Mutations at the interface of a minibinder and an anti-sigma factor antagonist

A serine at the start of a helix, just beyond a loop aspartate, is the landmark of this site on the anti-sigma factor antagonist. The designed binder is a 75-residue chain with two helices.

Target sequence: MDIKVNTREIAGNAQAVEVQGEIDVYTSPRVKETINELIEKGHYHLVINLEGVRYIDSTGLGVLIGALKKVREHSGRILLICTNRQIERIFNITGLVKIFEIFKDEEEAVKVLAPAG

Starting binder: MEEVSEEELEEVERNILAAFRAQARELRRKIRRLRARGRDEEAREVERRYSQFYPYRRDIVELFEELIAERRRSR

The serine is target S58, and its helix continues through G62, I65 and K69, flanked by V25 and Y26 on one side and T94 to I99 on the other. All structures and binding outcomes here come from a model, not from measurement. Each variant is built on and compared with the baseline, the best design so far.

Y56N+L63N alters two residues of binder helix 2. Y56 hydrogen-bonds to target S28 and rests on K32, T59, G62 and V63, while L63 lies against target I65, L68 and K69. Predicted affinity is much lower. The binder shifts, N56 grazes target T59, and N63 retains only K69. Asparagine is probably too short and polar to cover this surface.

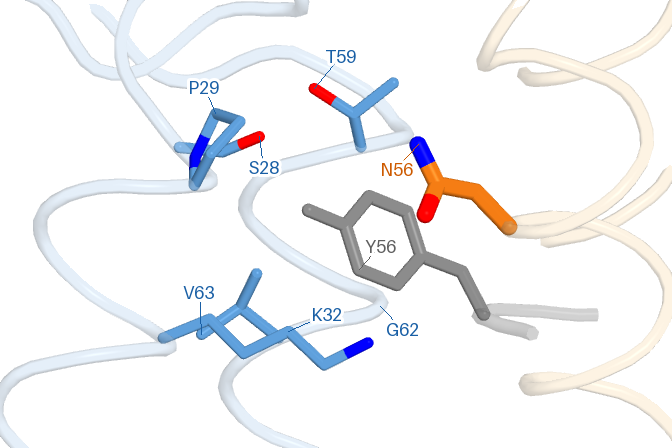
Y56N near target S28, T59 and V63, with the old side chain gray, the new one orange and target residues blue. The close-ups each come from a single predicted structure, whose polar contacts are dashed; only those that persist from model to model count as bonds in the text.

In I16Y+E66R, the isoleucine of helix 1 contacts target I65 and L96, whereas the glutamate only brushes K69 and R72. The pair is predicted to be strongly deleterious. Y16 reaches the backbone of target S58 but leaves L96, and binder F20 loses target T59 and G62, suggesting crowding. R66 finds no stable partner.

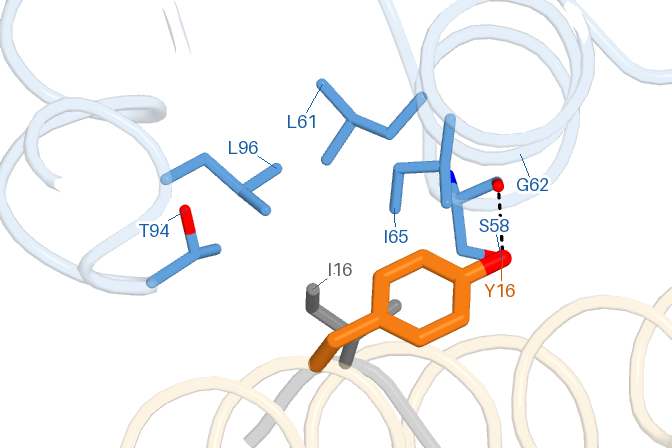
I16Y with target S58, L61, I65 and L96.

F20A+E62D shortens a ring that covers target S58, T59 and G62, and a glutamate salt-bridged to target K69. This variant is predicted to bind more weakly. A20 scarcely reaches S58, and D62 touches K69 without the bridge. Either loss could be responsible.

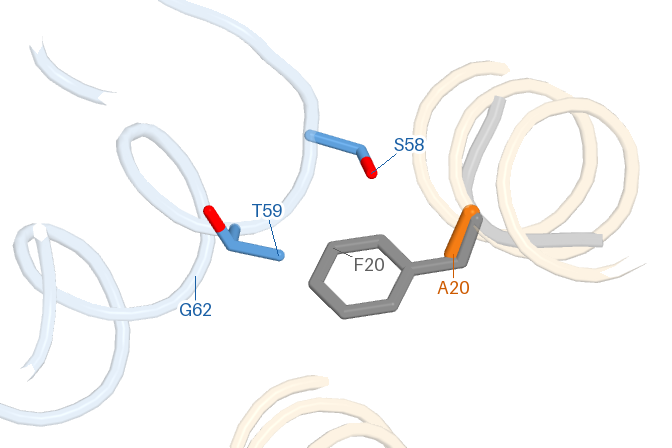
F20A with target S58, T59 and G62.

N15Y+L63R+F64I replaces a hydrogen-bond partner of the target T94 backbone, the leucine on target I65, L68 and K69, and a ring on target I99. The predicted effect is severely deleterious, and the model cannot place the binder reliably. Arginine may be ill suited to a greasy patch bordered by positive charges.

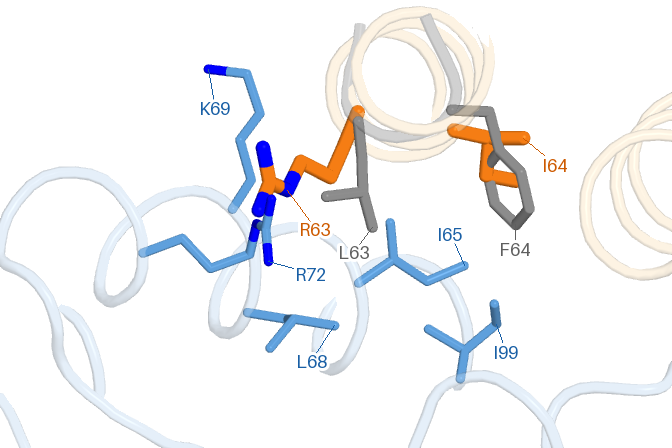
L63R and F64I, overlaid on the earlier pose, near target I65, K69 and I99.

E8D+E62Y+L63Q changes the salt-bridge partners of target K98 and K69, along with the same leucine. Predicted affinity falls sharply. D8 preserves its bridge, but Y62 hardly meets K69. Q63 hydrogen-bonds to the target G66 backbone and gives up L68, plausibly a poor exchange for nonpolar contact.

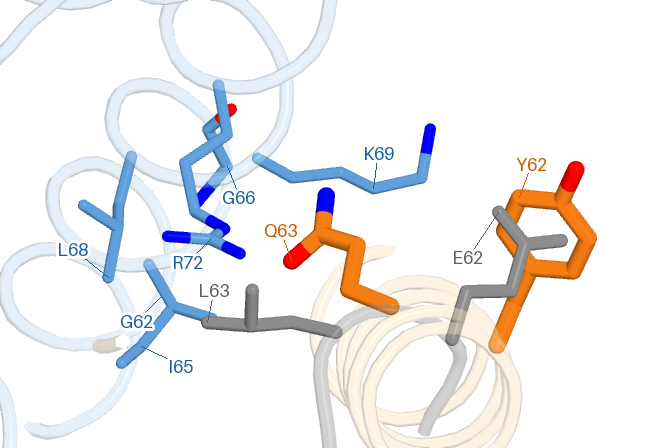
L63Q and E62Y with target I65, G66, L68 and K69.

E8W+F20Y+I60F enlarges the residues facing target K98, the S58 to G62 stretch, and I65, respectively. Much weaker binding is predicted, with no dependable bound arrangement. The added bulk may keep the helices from settling, although no single mutation can be blamed.

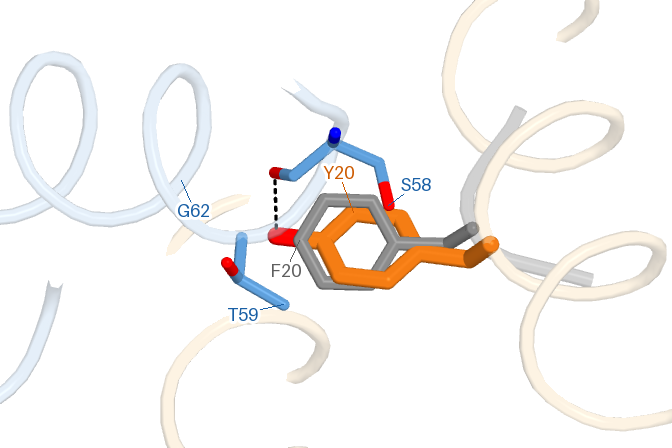
F20Y with target S58, T59 and G62.

K30Y+D59E+F64D involves a hydrogen bond to target Y26, a contact with target G66, and the ring on target I99. The combination is predicted to be highly deleterious, and the placement of the binder is uncertain. A carboxylate beside I99 would be costly to bury, which is one possible cause.

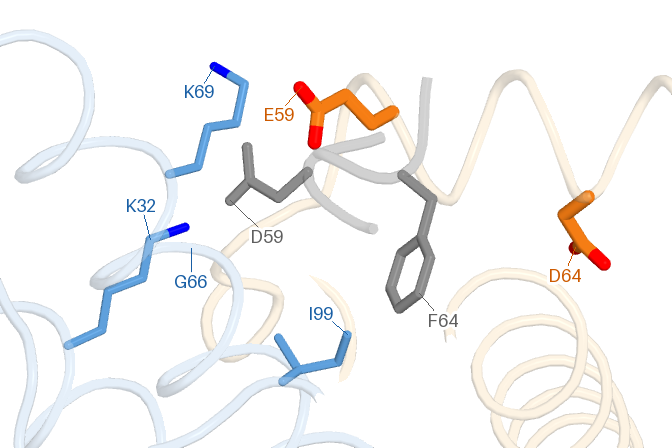
D59E and F64D, overlaid on the earlier pose, near target G66, K69 and I99.

A19G+Y56M changes an alanine that skims target S58 and the tyrosine spanning target S28 to V63. The pair is predicted to be beneficial and becomes the baseline. The G19 backbone hydrogen-bonds to S58, M56 touches only target T59, and binder Q52 gains a hydrogen bond to the target V25 backbone. Methionine, flexible yet still nonpolar, may let the binder settle better, but the two mutations cannot be separated.

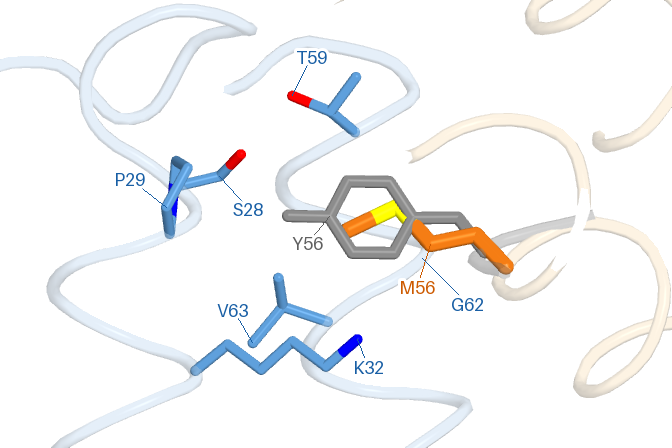
Y56M with target S28, T59, G62 and V63.

M1Q+E8I+F64S affects a terminal residue with no steady partner, the bridge to target K98, and the ring on target I99. Predicted affinity is lower. I8 still touches K98 but cannot pair with its charge, and S64 leaves the interface. Fresh contacts from binder L9 and V12 to I99 apparently do not compensate.

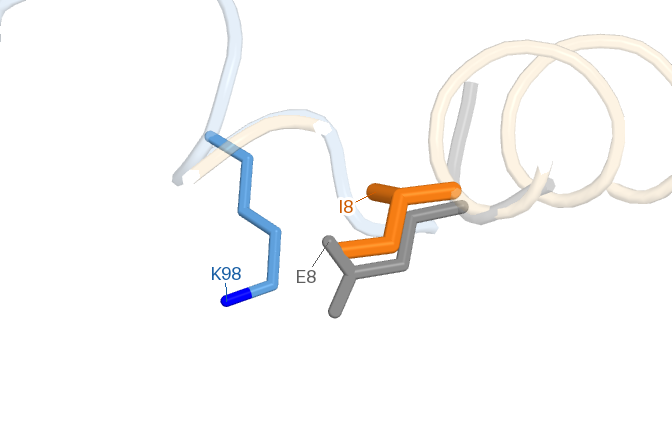
E8I with target K98.

In R49F+E62L, the arginine rests on target Y26 and the glutamate bridges to target K69. The change is predicted to be neutral, so the baseline stays. F49 spreads over target V25, Y26 and P29, and L62 touches K69. Either the bridge is dispensable or the broader contact offsets its loss.

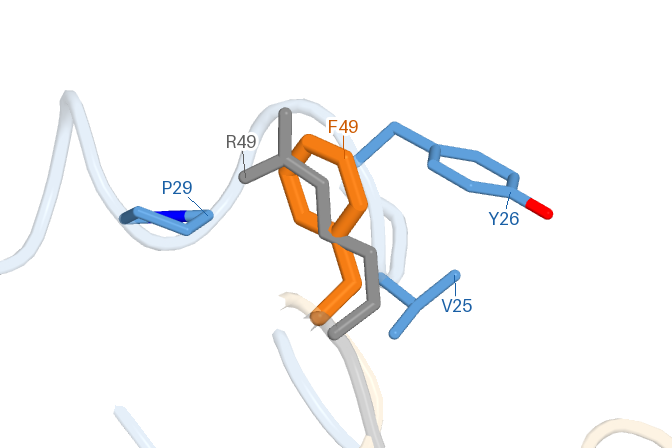
R49F with target V25, Y26 and P29.

F20R+Q23E+L63F replaces the ring over target S58 to G62, a glutamine hydrogen-bonded to target D57 and the S58 backbone, and the leucine on target I65, L68 and K69. The variant is predicted to bind far more weakly. R20 retains only S58, and E23 brings a negative charge next to D57. F63 keeps the leucine's partners and adds target I99, so the first two mutations are the likelier culprits.

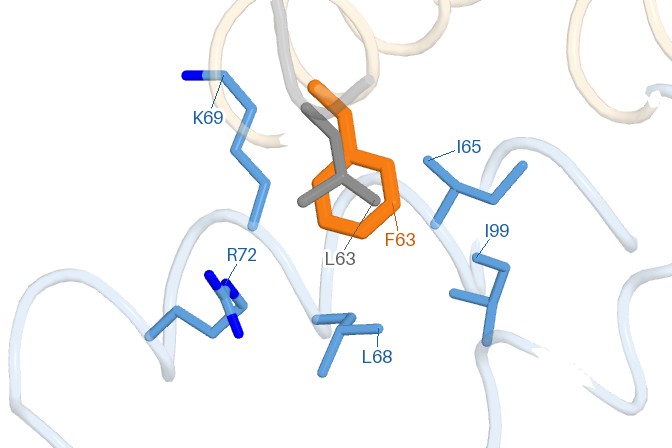
L63F with target I65, L68, K69 and I99.

F20Y+M56Y puts tyrosines in place of two residues that touch target T59, the phenylalanine also covering S58 and G62. A deleterious effect is predicted. Y56 regains target S28, K32 and V63, but Y20 holds only S58, and binder Q52 loses its bond to target V25. The two rings may compete for space.

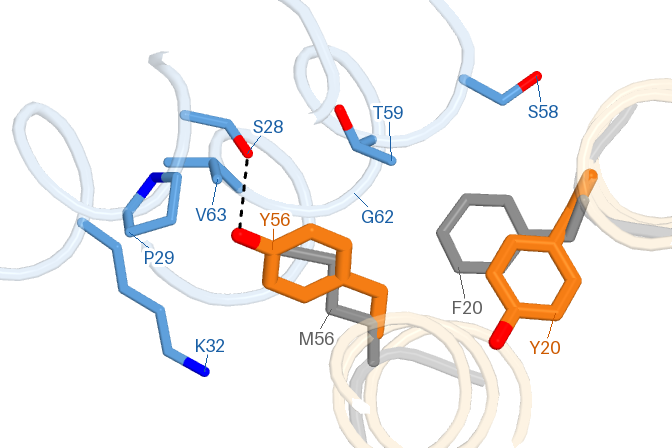
M56Y and F20Y with target S28, S58, T59 and V63.

E8V+R49H+L63E alters the partners of target K98, of Y26, and of the patch around I65 and L68. Predicted affinity is far lower, and the binder shifts. V8 and H49 keep their neighbors, with binder E11 taking over the bridge to K98. E63 abandons I65 and L68 for target G66 and K69, consistent with charge being unwelcome on that patch.

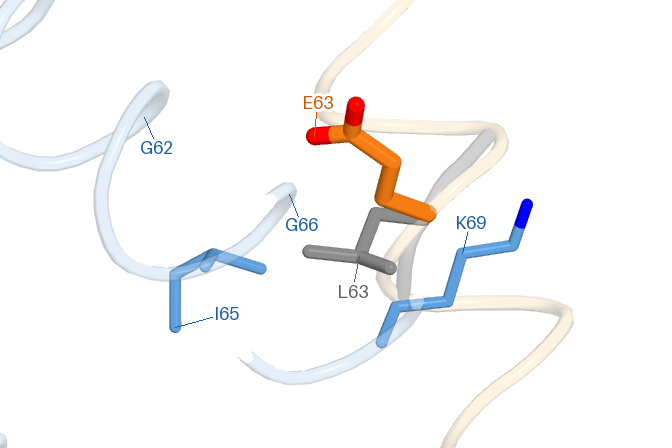
L63E near target I65, G66 and K69, with the old binder overlaid on the new pose.

In V4E+Q52Y+D59W, the original residues touch target K98, the V25 backbone, and G66 and K69, respectively. The set is predicted to be strongly deleterious. E4 barely reaches the target, and Y52 exchanges its hydrogen bond for contact with V25 and Y26. W59 covers target K32, G62, V63 and G66 but may prop the helix away, since binder I60 loses target I65 and binder L63 loses target L68.

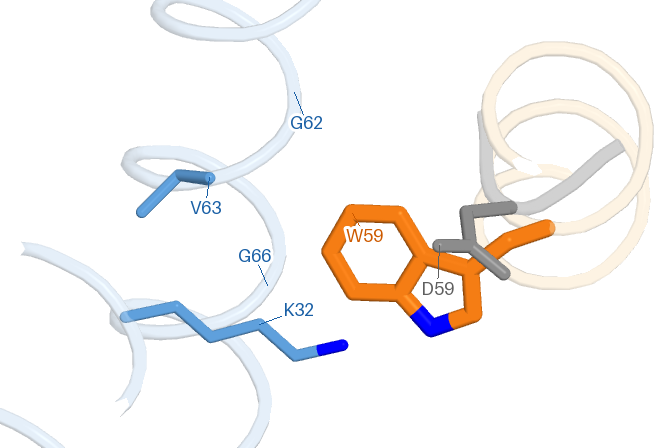
D59W near target K32, G62, V63 and G66, with the old binder overlaid on the new pose.

M1F+I60W+E62K changes the unengaged first residue, the isoleucine on target I65, and the bridge to target K69. Binding is predicted to weaken greatly. F1 finds target I99 and W60 hydrogen-bonds to the target G62 backbone, yet binder Q52 and M56 lose their partners. The indole is probably too large, and K62 now faces a like charge.

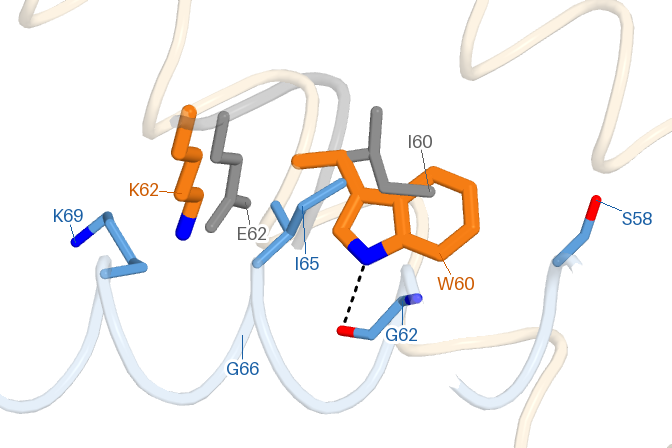
I60W and E62K with target G62, I65 and K69.

I16R+E66M+E70Q replaces the isoleucine on target I65, T94 and L96, and two glutamates that bridge to target R72 in the baseline. Predicted affinity drops steeply, and no trustworthy complex emerges. Burying arginine among nonpolar residues and removing both bridges are each plausible causes.

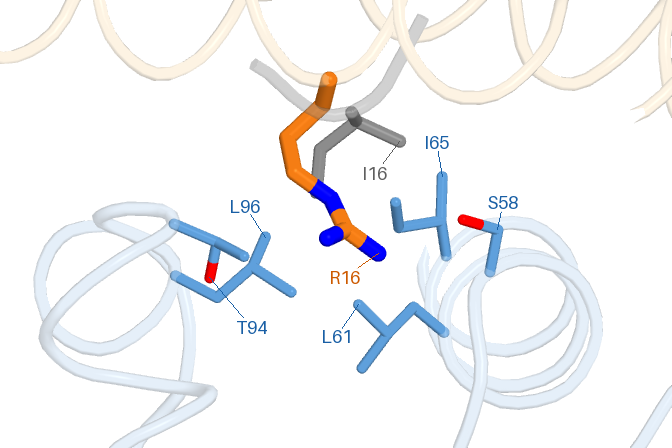
I16R, overlaid on the earlier pose, near target I65, T94 and L96.

E3H+G19M+L63F involves a loop residue without a steady partner, the glycine bonded to target S58, and the leucine on target I65, L68 and K69. This variant is predicted to bind more tightly and becomes the baseline. H3 stays unengaged, M19 lies on target S58 and L61, and F63 again extends to target I99. Wider nonpolar coverage is the likely reason, though L63F also appeared in an unfavorable combination and is never tested alone.

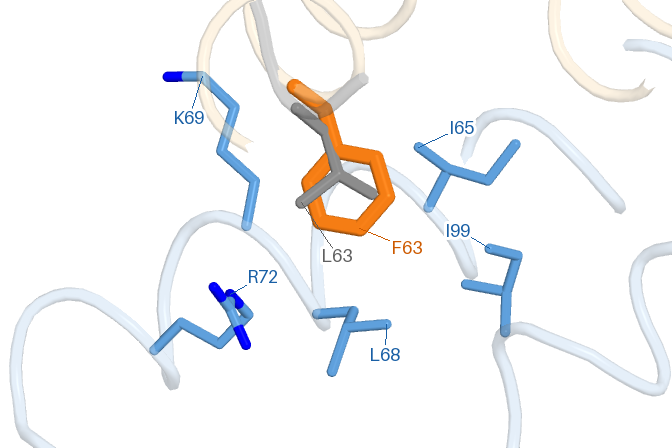
L63F with target I65, L68, K69 and I99.

That variant is the best design overall, differing from the start by E3H+A19M+Y56M+L63F, and its predicted interface is confident.

Final binder: MEHVSEEELEEVERNILAMFRAQARELRRKIRRLRARGRDEEAREVERRYSQFYPMRRDIVEFFEELIAERRRSR

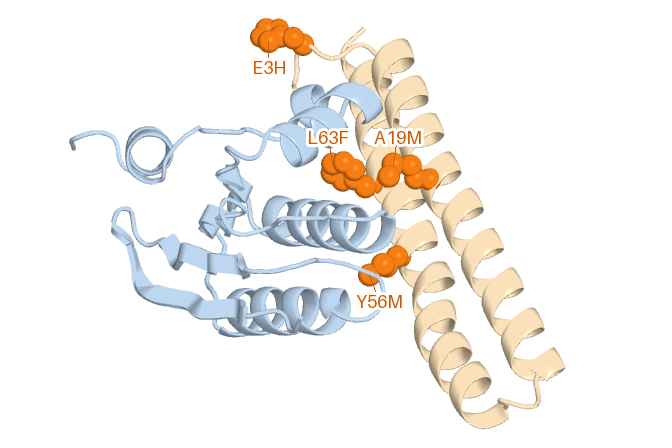
The final complex, with the target pale blue, the binder pale orange and side chains that differ from the start as orange spheres.

The predictions favor nonpolar cover for target L61, I65, L68, L96 and I99, with the caveat that every variant combines mutations. On the binder, this means isoleucine at 16 and 60, phenylalanine or leucine at 63, and phenylalanine at 64. Around target S58, T59 and G62, they favor phenylalanine at binder position 20, with methionines at 19 and 56. At the rim, binder N15, Q23 and Q52 supply hydrogen bonds near target T94, D57 and V25, while glutamates at 8, 62 and 70 meet target K98, K69 and R72; positions 49 and 62 appear to allow some latitude. The modelled results argue against polar or charged residues at binder positions 16, 20, 63 and 64, bulky rings at 16, 59 and 60, and like charges facing target D57 or K69.